Scientist: The target is a surface antigen from Thermomonosporaceae: MHRMIATAVVVSASAALFPAAPATAAASAPKAAPKAAPSVVAAPEVTSAACKKPCNRKIVNDYPYKTSSWHKTDPWNFYRRECVSFAAWRIRQRLGVKFHNHFRGVQWGNAKNWDNAARRARVKVNRTPKVGAIAQWNAGKFGHVAYVARVNRSTVVVEEYNKGGTHRYGTRTIKRSSVQNYIHFF

The starting nanobody, numbered sequentially, is: EVQLVESGGGLVQPGGSLRLSCAASGRTSIIGAMGWFRQAPGQEREFVALILLDSGITDYSDSAKGRFTISRDNAKNTVYLQMNSLKPEDTGVYFCAASGRGGNPFDYWGQGTQVTVSS

Backbone model:
């Protein structure tokens, strides 16, 4: 019983490794006007077909940028195939919230900042898991976030990207008490 | 380096309208988001509106929703804040701000433009 392998927290350390390193890279590019916004179909993938309740528990890698370069930003101003980009997509697609990297005027940035950002944006933060919540950890250089797909008595099943620096989709069943914060966008 | 210059502030009666402009120059290709913040005397600077430049996604404070509209002209590297139904509590200095891609802080700020709604 007590060996419920909370094997730890291996969870957070390296996954959100990458700082906004490109943010510190000062590009001395010429003054080119930004290109016109592309016809970005992927960004507004909000559809009536979008999975809602009861489908918000579906475990599937339907992330639209799973084969894209992780050196490019998504439409919500997160780097693609990072944990934060996947979480933002789940928030928008499954919860219908118009979330983005500056939601309500607050910098969200690295996953370790999301608990503070949520409080400043008046988004609920607590230790109670719910399907559709964002599990959040501060540990490690950049923290980590994951989407809560299922809640059991003592565990949660999460979906995530870039756990361990892989830039890939993953799922884990973990102790619900191993999550530092649950962020609730609904 | 990015430079932001606001214009369009002024004195207006309650119920009136103003359109603020913010022209960006310099290394504008690094900008991922632009927005407006305001500060009344003795108050903290507060968020008003923003736009993500690549996607066109907009966001508004509760006080701005329904009255203010942020928009962008890509060719001019300019964002606009259309302010309608102005109230005395909208009085303050309005700052344009910009951030780089990837969720950077708002590191670039204009000098501000005064908006006064007198009554």
């Amino acid at each position: 019983m007590h060996r419920m392998i909370a094997t730890a927290v291996v969870v957070s350390a390296s996954a959100a490794l990458f700082p906004a390193a490109p943010a510190t890279a000062a590009a001395s590019a010429p003054k080119a006007a930004p290109k016109a916004a592309p016809s970005v179909v992927a960004a507004p993938e909000v559809t009536s077909a979008a999975c809602k309740k009861p489908c918000n528990r579906k475990i599937v890698n339907d992330y639209p940028y799973k084969t894209s370069s992780w050196h490019k930003t998504d439409p919500w101003n997160f780097y693609r195939r990072e944990c934060v980009s996947f979480a933002a997509w789940r928030i928008r697609q499954r919860l219908g919230v118009k979330f983005h990297n500056h939601f309500r005027g607050v910098q969200w940035g690295n996953a370790k900042n999301w608990d503070n950002a949520a409080r400043r944006a008046r988004v609920k933060v607590n230790r109670t898991p719910k399907v559709g919540a964002i599990a959040q950890w501060n540990a490690g250089k950049f923290g980590h976030v994951a989407y809560v797909a299922r809640v059991n008595r003592s565990t949660v099943v999460v979906e995530e990207y870039n756990k361990g620096g892989t830039h890939r989709y993953g799922t884990r069943t973990i102790k619900r008490s191993s999550v530092q914060n649950y962020i609730h966008f609904f | 380096e990015v430079q932001l210059v606001e214009s369009g502030g002024g004195l207006v009666q309650p119920g009136g309208s103003l359109r603020l402009s913010c022209a960006a120059s310099g290394r504008t290709s690094i900008i991922g988001a632009m927005g407006w913040f305001r500060q009344a005397p003795g108050q903290e600077r507060e968020f008003v509106a923003l736009i993500l430049l690549d996607s066109g996604i907009t966001d508004y404070s509760d006080s701005a929703k329904g009255r203010f509209t942020i928009s962008r002209d890509n060719a001019k590297n300019t964002v606009y804040l259309q302010m309608n139904s102005l109230k005395p509590e909208d009085t303050g200095v309005y700052f344009c701000a910009a951030s780089g891609r990837g969720g950077n802080p708002f590191d670039y700020w204009g000098q501000g433009t005064q908006v006064t709604v007198s009554s």

Colleague: All structures and binding effects here are computed, not measured, and may be mistaken.

Scientist: What does I30R/F106Y do?

Colleague: It improves predicted binding and becomes the template. In CDR3, Phe106 lay against the target's His102, whereas Tyr106 only grazes its Gln107. Neither CDR1 residue, Ile30 or Arg30, makes lasting contact. As the pose shifts, binder Ala33 meets His102, and Ser99 and the Gly100 backbone hydrogen-bond to target Gln107 and Asn77 respectively. That rearrangement may explain the gain, but neither mutation can be credited alone.

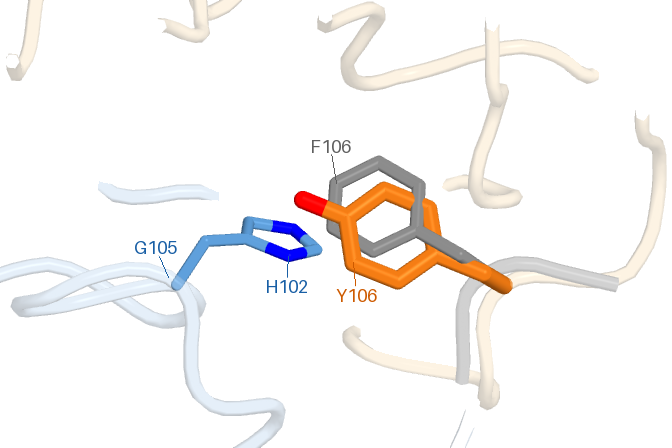
F106Y near target His102 and Gly105, with the old side chain gray, the new one orange and target residues blue. Here and below, any dashes link polar atoms that lie close in one sampled model; the text follows the consensus of the predictions, so the two can differ.

Scientist: And L52F/G103R?

Colleague: Predicted binding is reduced. In CDR2, Leu52 rested on target Trp76 and His100; in a different pose, Phe52 meets Asn77, His100 and His102. In CDR3, Arg103 trades glycine's backbone bond to target Gln107 for contacts including a salt bridge with Glu82. Even an attractive charge pair may not repay a disturbed fit.

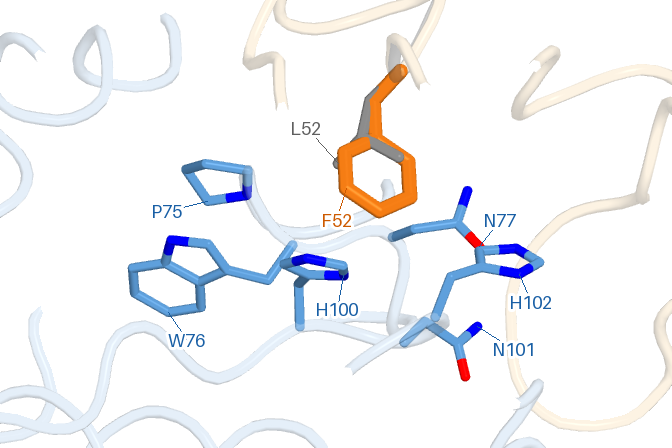
L52F beside target Trp76, Asn77, His100 and His102.

Scientist: What about D107A/Y108A, in CDR3?

Colleague: Predicted binding improves, making this the new template. Neither original residue held the target steadily, and of the alanines only Ala107 brushes it, at Pro19. The benefit is probably indirect: the pose shifts, and binder Asp54, Arg101 and Trp109 reach target Thr73, Tyr79 and Phe18 respectively.

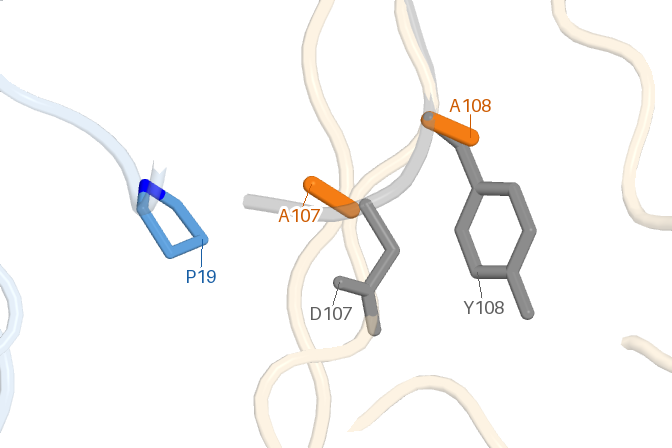
D107A/Y108A with target Pro19.

Scientist: How does A33D/S99P fare?

Colleague: Predicted binding is greatly reduced, and no reliable pose emerges. Ala33 in CDR1 sat against target His102, while Ser99 in CDR3 touched Phe18 and hydrogen-bonded to Gln107. Aspartate might bury a charge and proline might distort the loop, but either is conjecture.

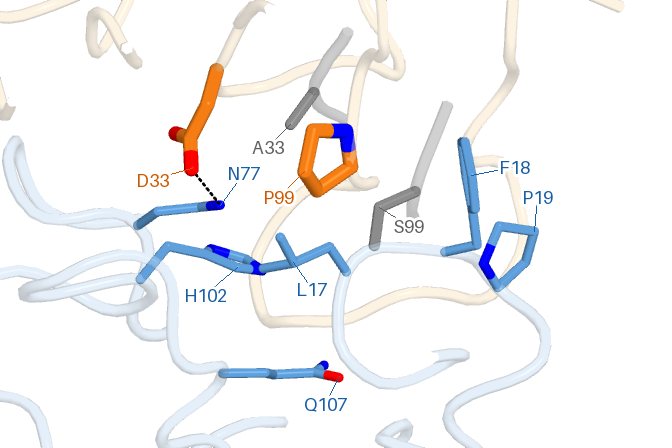
A33D/S99P with target residues including Phe18, His102 and Gln107.

Scientist: Suppose we take G32P/G102Y?

Colleague: That sharply reduces predicted binding. In CDR1, Pro32 gains a backbone bond to target Asn77, which Gly32 only skimmed. But the backbone of CDR3's Gly102 bonded to target Asn77, Asn101 and Gln107, and Tyr102, in a different pose, merely grazes Tyr79. Glycine, lacking a side chain, may let the loop approach more closely.

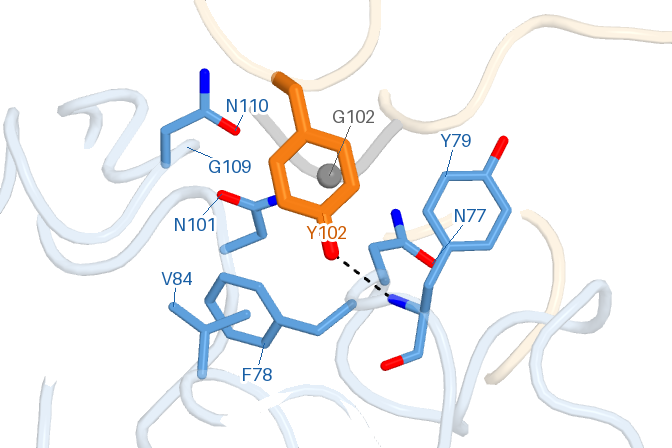
G102Y among target Asn77, Tyr79, Asn101 and their neighbors.

Scientist: And G102Y/Y106W?

Colleague: Predicted binding is reduced. The nanobody sits differently, with Tyr102 against target Thr73 and Tyr79. Trp106 reaches target His102 and the Gly105 backbone, where the template's Tyr106 has no stable contact. This added aromatic contact apparently cannot replace Gly102's backbone bonds.

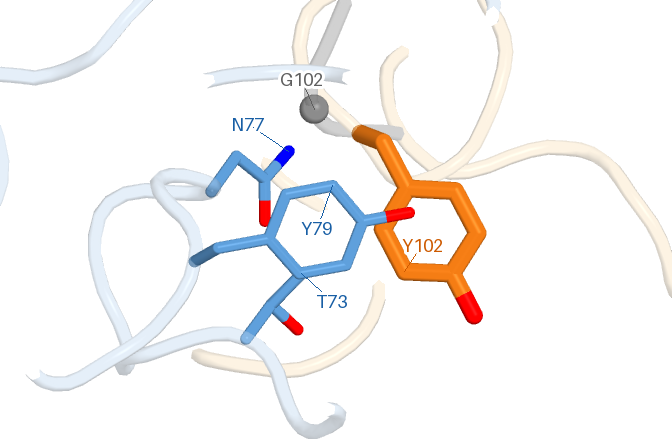
G102Y with target Thr73, Asn77 and Tyr79.

Scientist: What happens with I57V/G102Q?

Colleague: There is a large reduction in predicted binding. CDR2's Ile57 leaned on target Pro75, which the shorter valine only brushes. Gln102 keeps the backbone bond to target Asn77 and adds contacts including Phe78, Tyr79 and Asn110, but loses the bonds to Asn101 and Gln107. Binder Asp54, Gly100 and Arg101 also lose contacts, so accommodating glutamine may cost more than it brings.

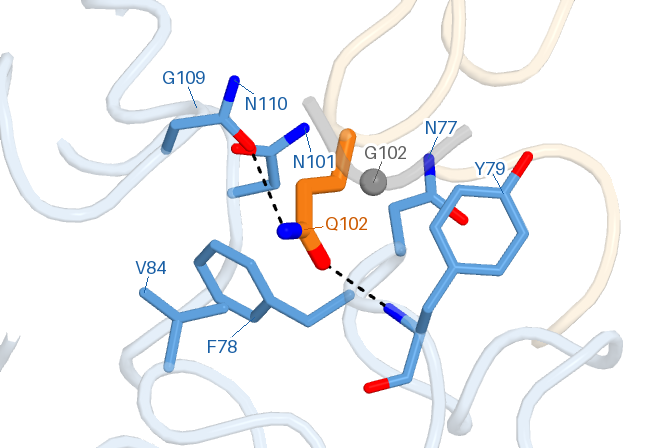
G102Q among target Asn77, Phe78, Tyr79, Asn101 and Asn110.

Scientist: What about I57F alone?

Colleague: Predicted binding is essentially unchanged, so the template stays. The pose shifts, and Phe57 lies against target His100 instead of Pro75. One packing contact seems to substitute for another.

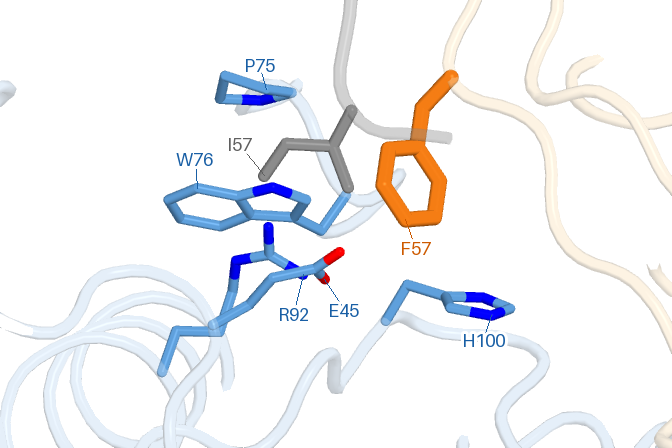
I57F near target Pro75, Trp76 and His100.

Scientist: And D59Q/R101T?

Colleague: This variant's predicted binding is much reduced. Like CDR2's Asp59, Gln59 hydrogen-bonds to target His100, and it also reaches Arg104. In CDR3, Thr101 retains arginine's contacts with target Thr73 and Tyr79. However, binder Leu50, Ile57 and Gly100 lose their holds on His100, Pro75 and Asn77. Aspartate's short, charged side chain may suit this histidine and arginine patch better, though the mutations' effects cannot be separated.

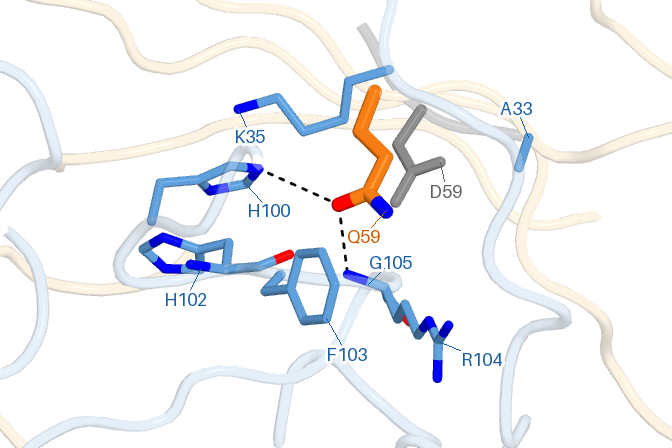
D59Q beside target His100, His102 and Arg104.

Scientist: How about N104R/P105L, in CDR3?

Colleague: Predicted binding stays about level, and neither mutation is kept. Arg104 preserves asparagine's backbone bond to target Gln107, which needs no particular side chain. Leu105 packs against Gln107 where proline had no lasting contact, without evident net benefit.

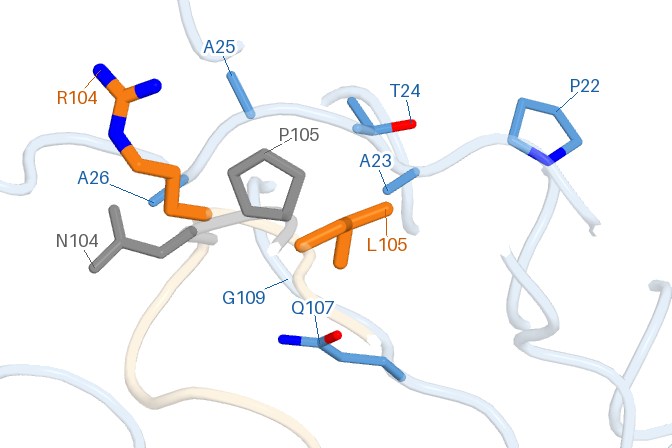
N104R/P105L near target Gln107 and Gly109.

Scientist: And P105R by itself?

Colleague: It improves predicted binding and joins the template. Arg105 only skims target Gln107, so its own contact explains little. The pose is different, with binder Asn104 now against target Gly109 and bonded to the Asn110 backbone. Simply removing proline may not suffice, since the leucine-containing variant brought no gain.

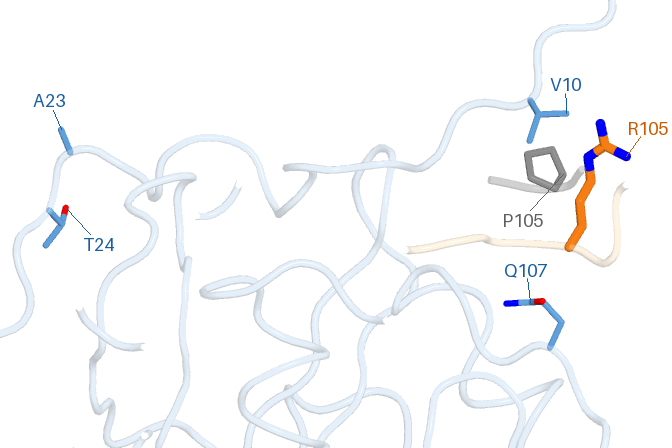
P105R with target Val10, Ala23, Thr24 and Gln107.

Scientist: What does D59L/G102A give?

Colleague: Greatly reduced predicted binding, with no dependable pose. Leucine's side chain cannot make Asp59's hydrogen bonds to target His100 and the Arg104 backbone. Alanine might crowd the spot where Gly102 bonds to target Asn77. Either could be responsible.

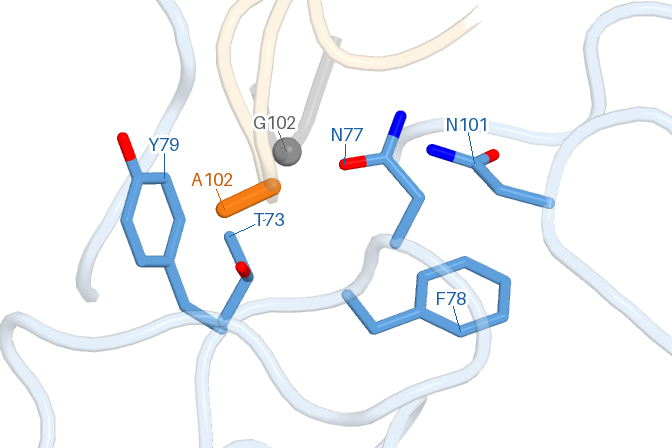
G102A, laid onto the template's pose, near target Asn77, Tyr79 and Asn101.

Scientist: And N104Y/R105L?

Colleague: The pair reduces predicted binding. In a different pose, Tyr104 makes a backbone bond to target Gln107, giving up asparagine's contacts with Gly109 and Asn110. Leu105 rests on target Leu17 and Gln107, more contact than arginine made, but apparently too little compensation.

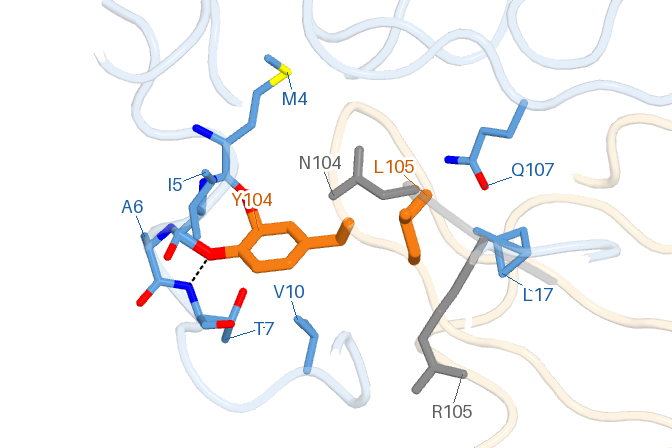
N104Y/R105L with target residues including Leu17 and Gln107.

Scientist: What about S99F/Y106P?

Colleague: Predicted binding is about the same, so the template stands. Phe99 replaces serine's hydrogen bond to target Gln107 with packing against His102 and Gln107. Pro106 loses the contacts Tyr106 now makes with target Gly105 and Gln107. Other CDR3 bonds rearrange, and gains seem to offset losses.

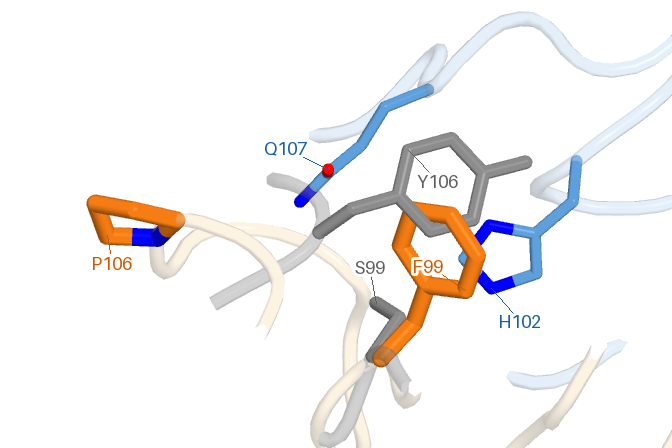
S99F/Y106P with target His102 and Gln107.

Scientist: And G32L/S55Y?

Colleague: Predicted binding is strongly reduced, and the pose changes. Leu32 presses against target Asn77, which glycine only brushed. In CDR2, Tyr55 still touches target Pro75 but loses serine's hydrogen bond to its backbone. Both sites may need small residues, though neither is tested alone.

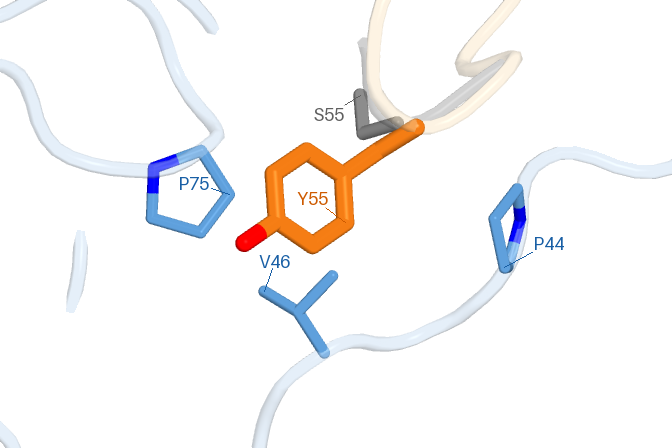
S55Y near target Pro44, Val46 and Pro75.

Scientist: Which design comes out best overall?

Colleague: The one carrying I30R/P105R/F106Y/D107A/Y108A, with predicted binding greatly improved over the start and a confidently modelled interface: EVQLVESGGGLVQPGGSLRLSCAASGRTSRIGAMGWFRQAPGQEREFVALILLDSGITDYSDSAKGRFTISRDNAKNTVYLQMNSLKPEDTGVYFCAASGRGGNRYAAWGQGTQVTVSS

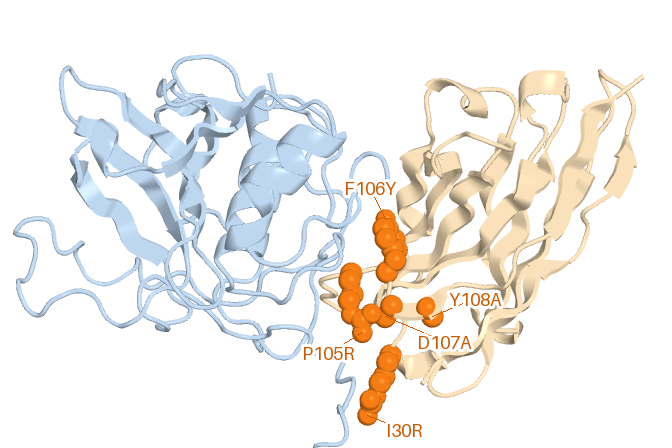
The final complex, with the target pale blue, the nanobody pale orange and the mutated side chains as orange spheres.

Scientist: So what does this target want from a binder?

Colleague: The predictions favor a close fit to its loops, around Pro75 to Tyr79 and His100 to Asn110. Nonpolar binder residues supply packing: Ala33, Leu50 and Leu52 around target His102, and framework Phe47 against Arg104 and Gly105. Short polar side chains supply hydrogen bonds, Ser55 to the target's Pro75 backbone and Asp59 to His100 and the Arg104 backbone.

In CDR3, the predictions favor a glycine-rich stretch from Gly100 to Gly103 whose backbone bonds to target Asn77, Tyr79, Asn101 and Gln107, followed by Asn104 and Arg105. Alanines suit binder positions 107 and 108, while 57, 99 and 106 allow some variation.

They argue against replacing binder Gly102, Gly32 or Asp59: every such variant has reduced predicted binding, though each also carries a second mutation. Above all, they discourage adding bulk for new contacts at the expense of the loop's backbone hydrogen bonds.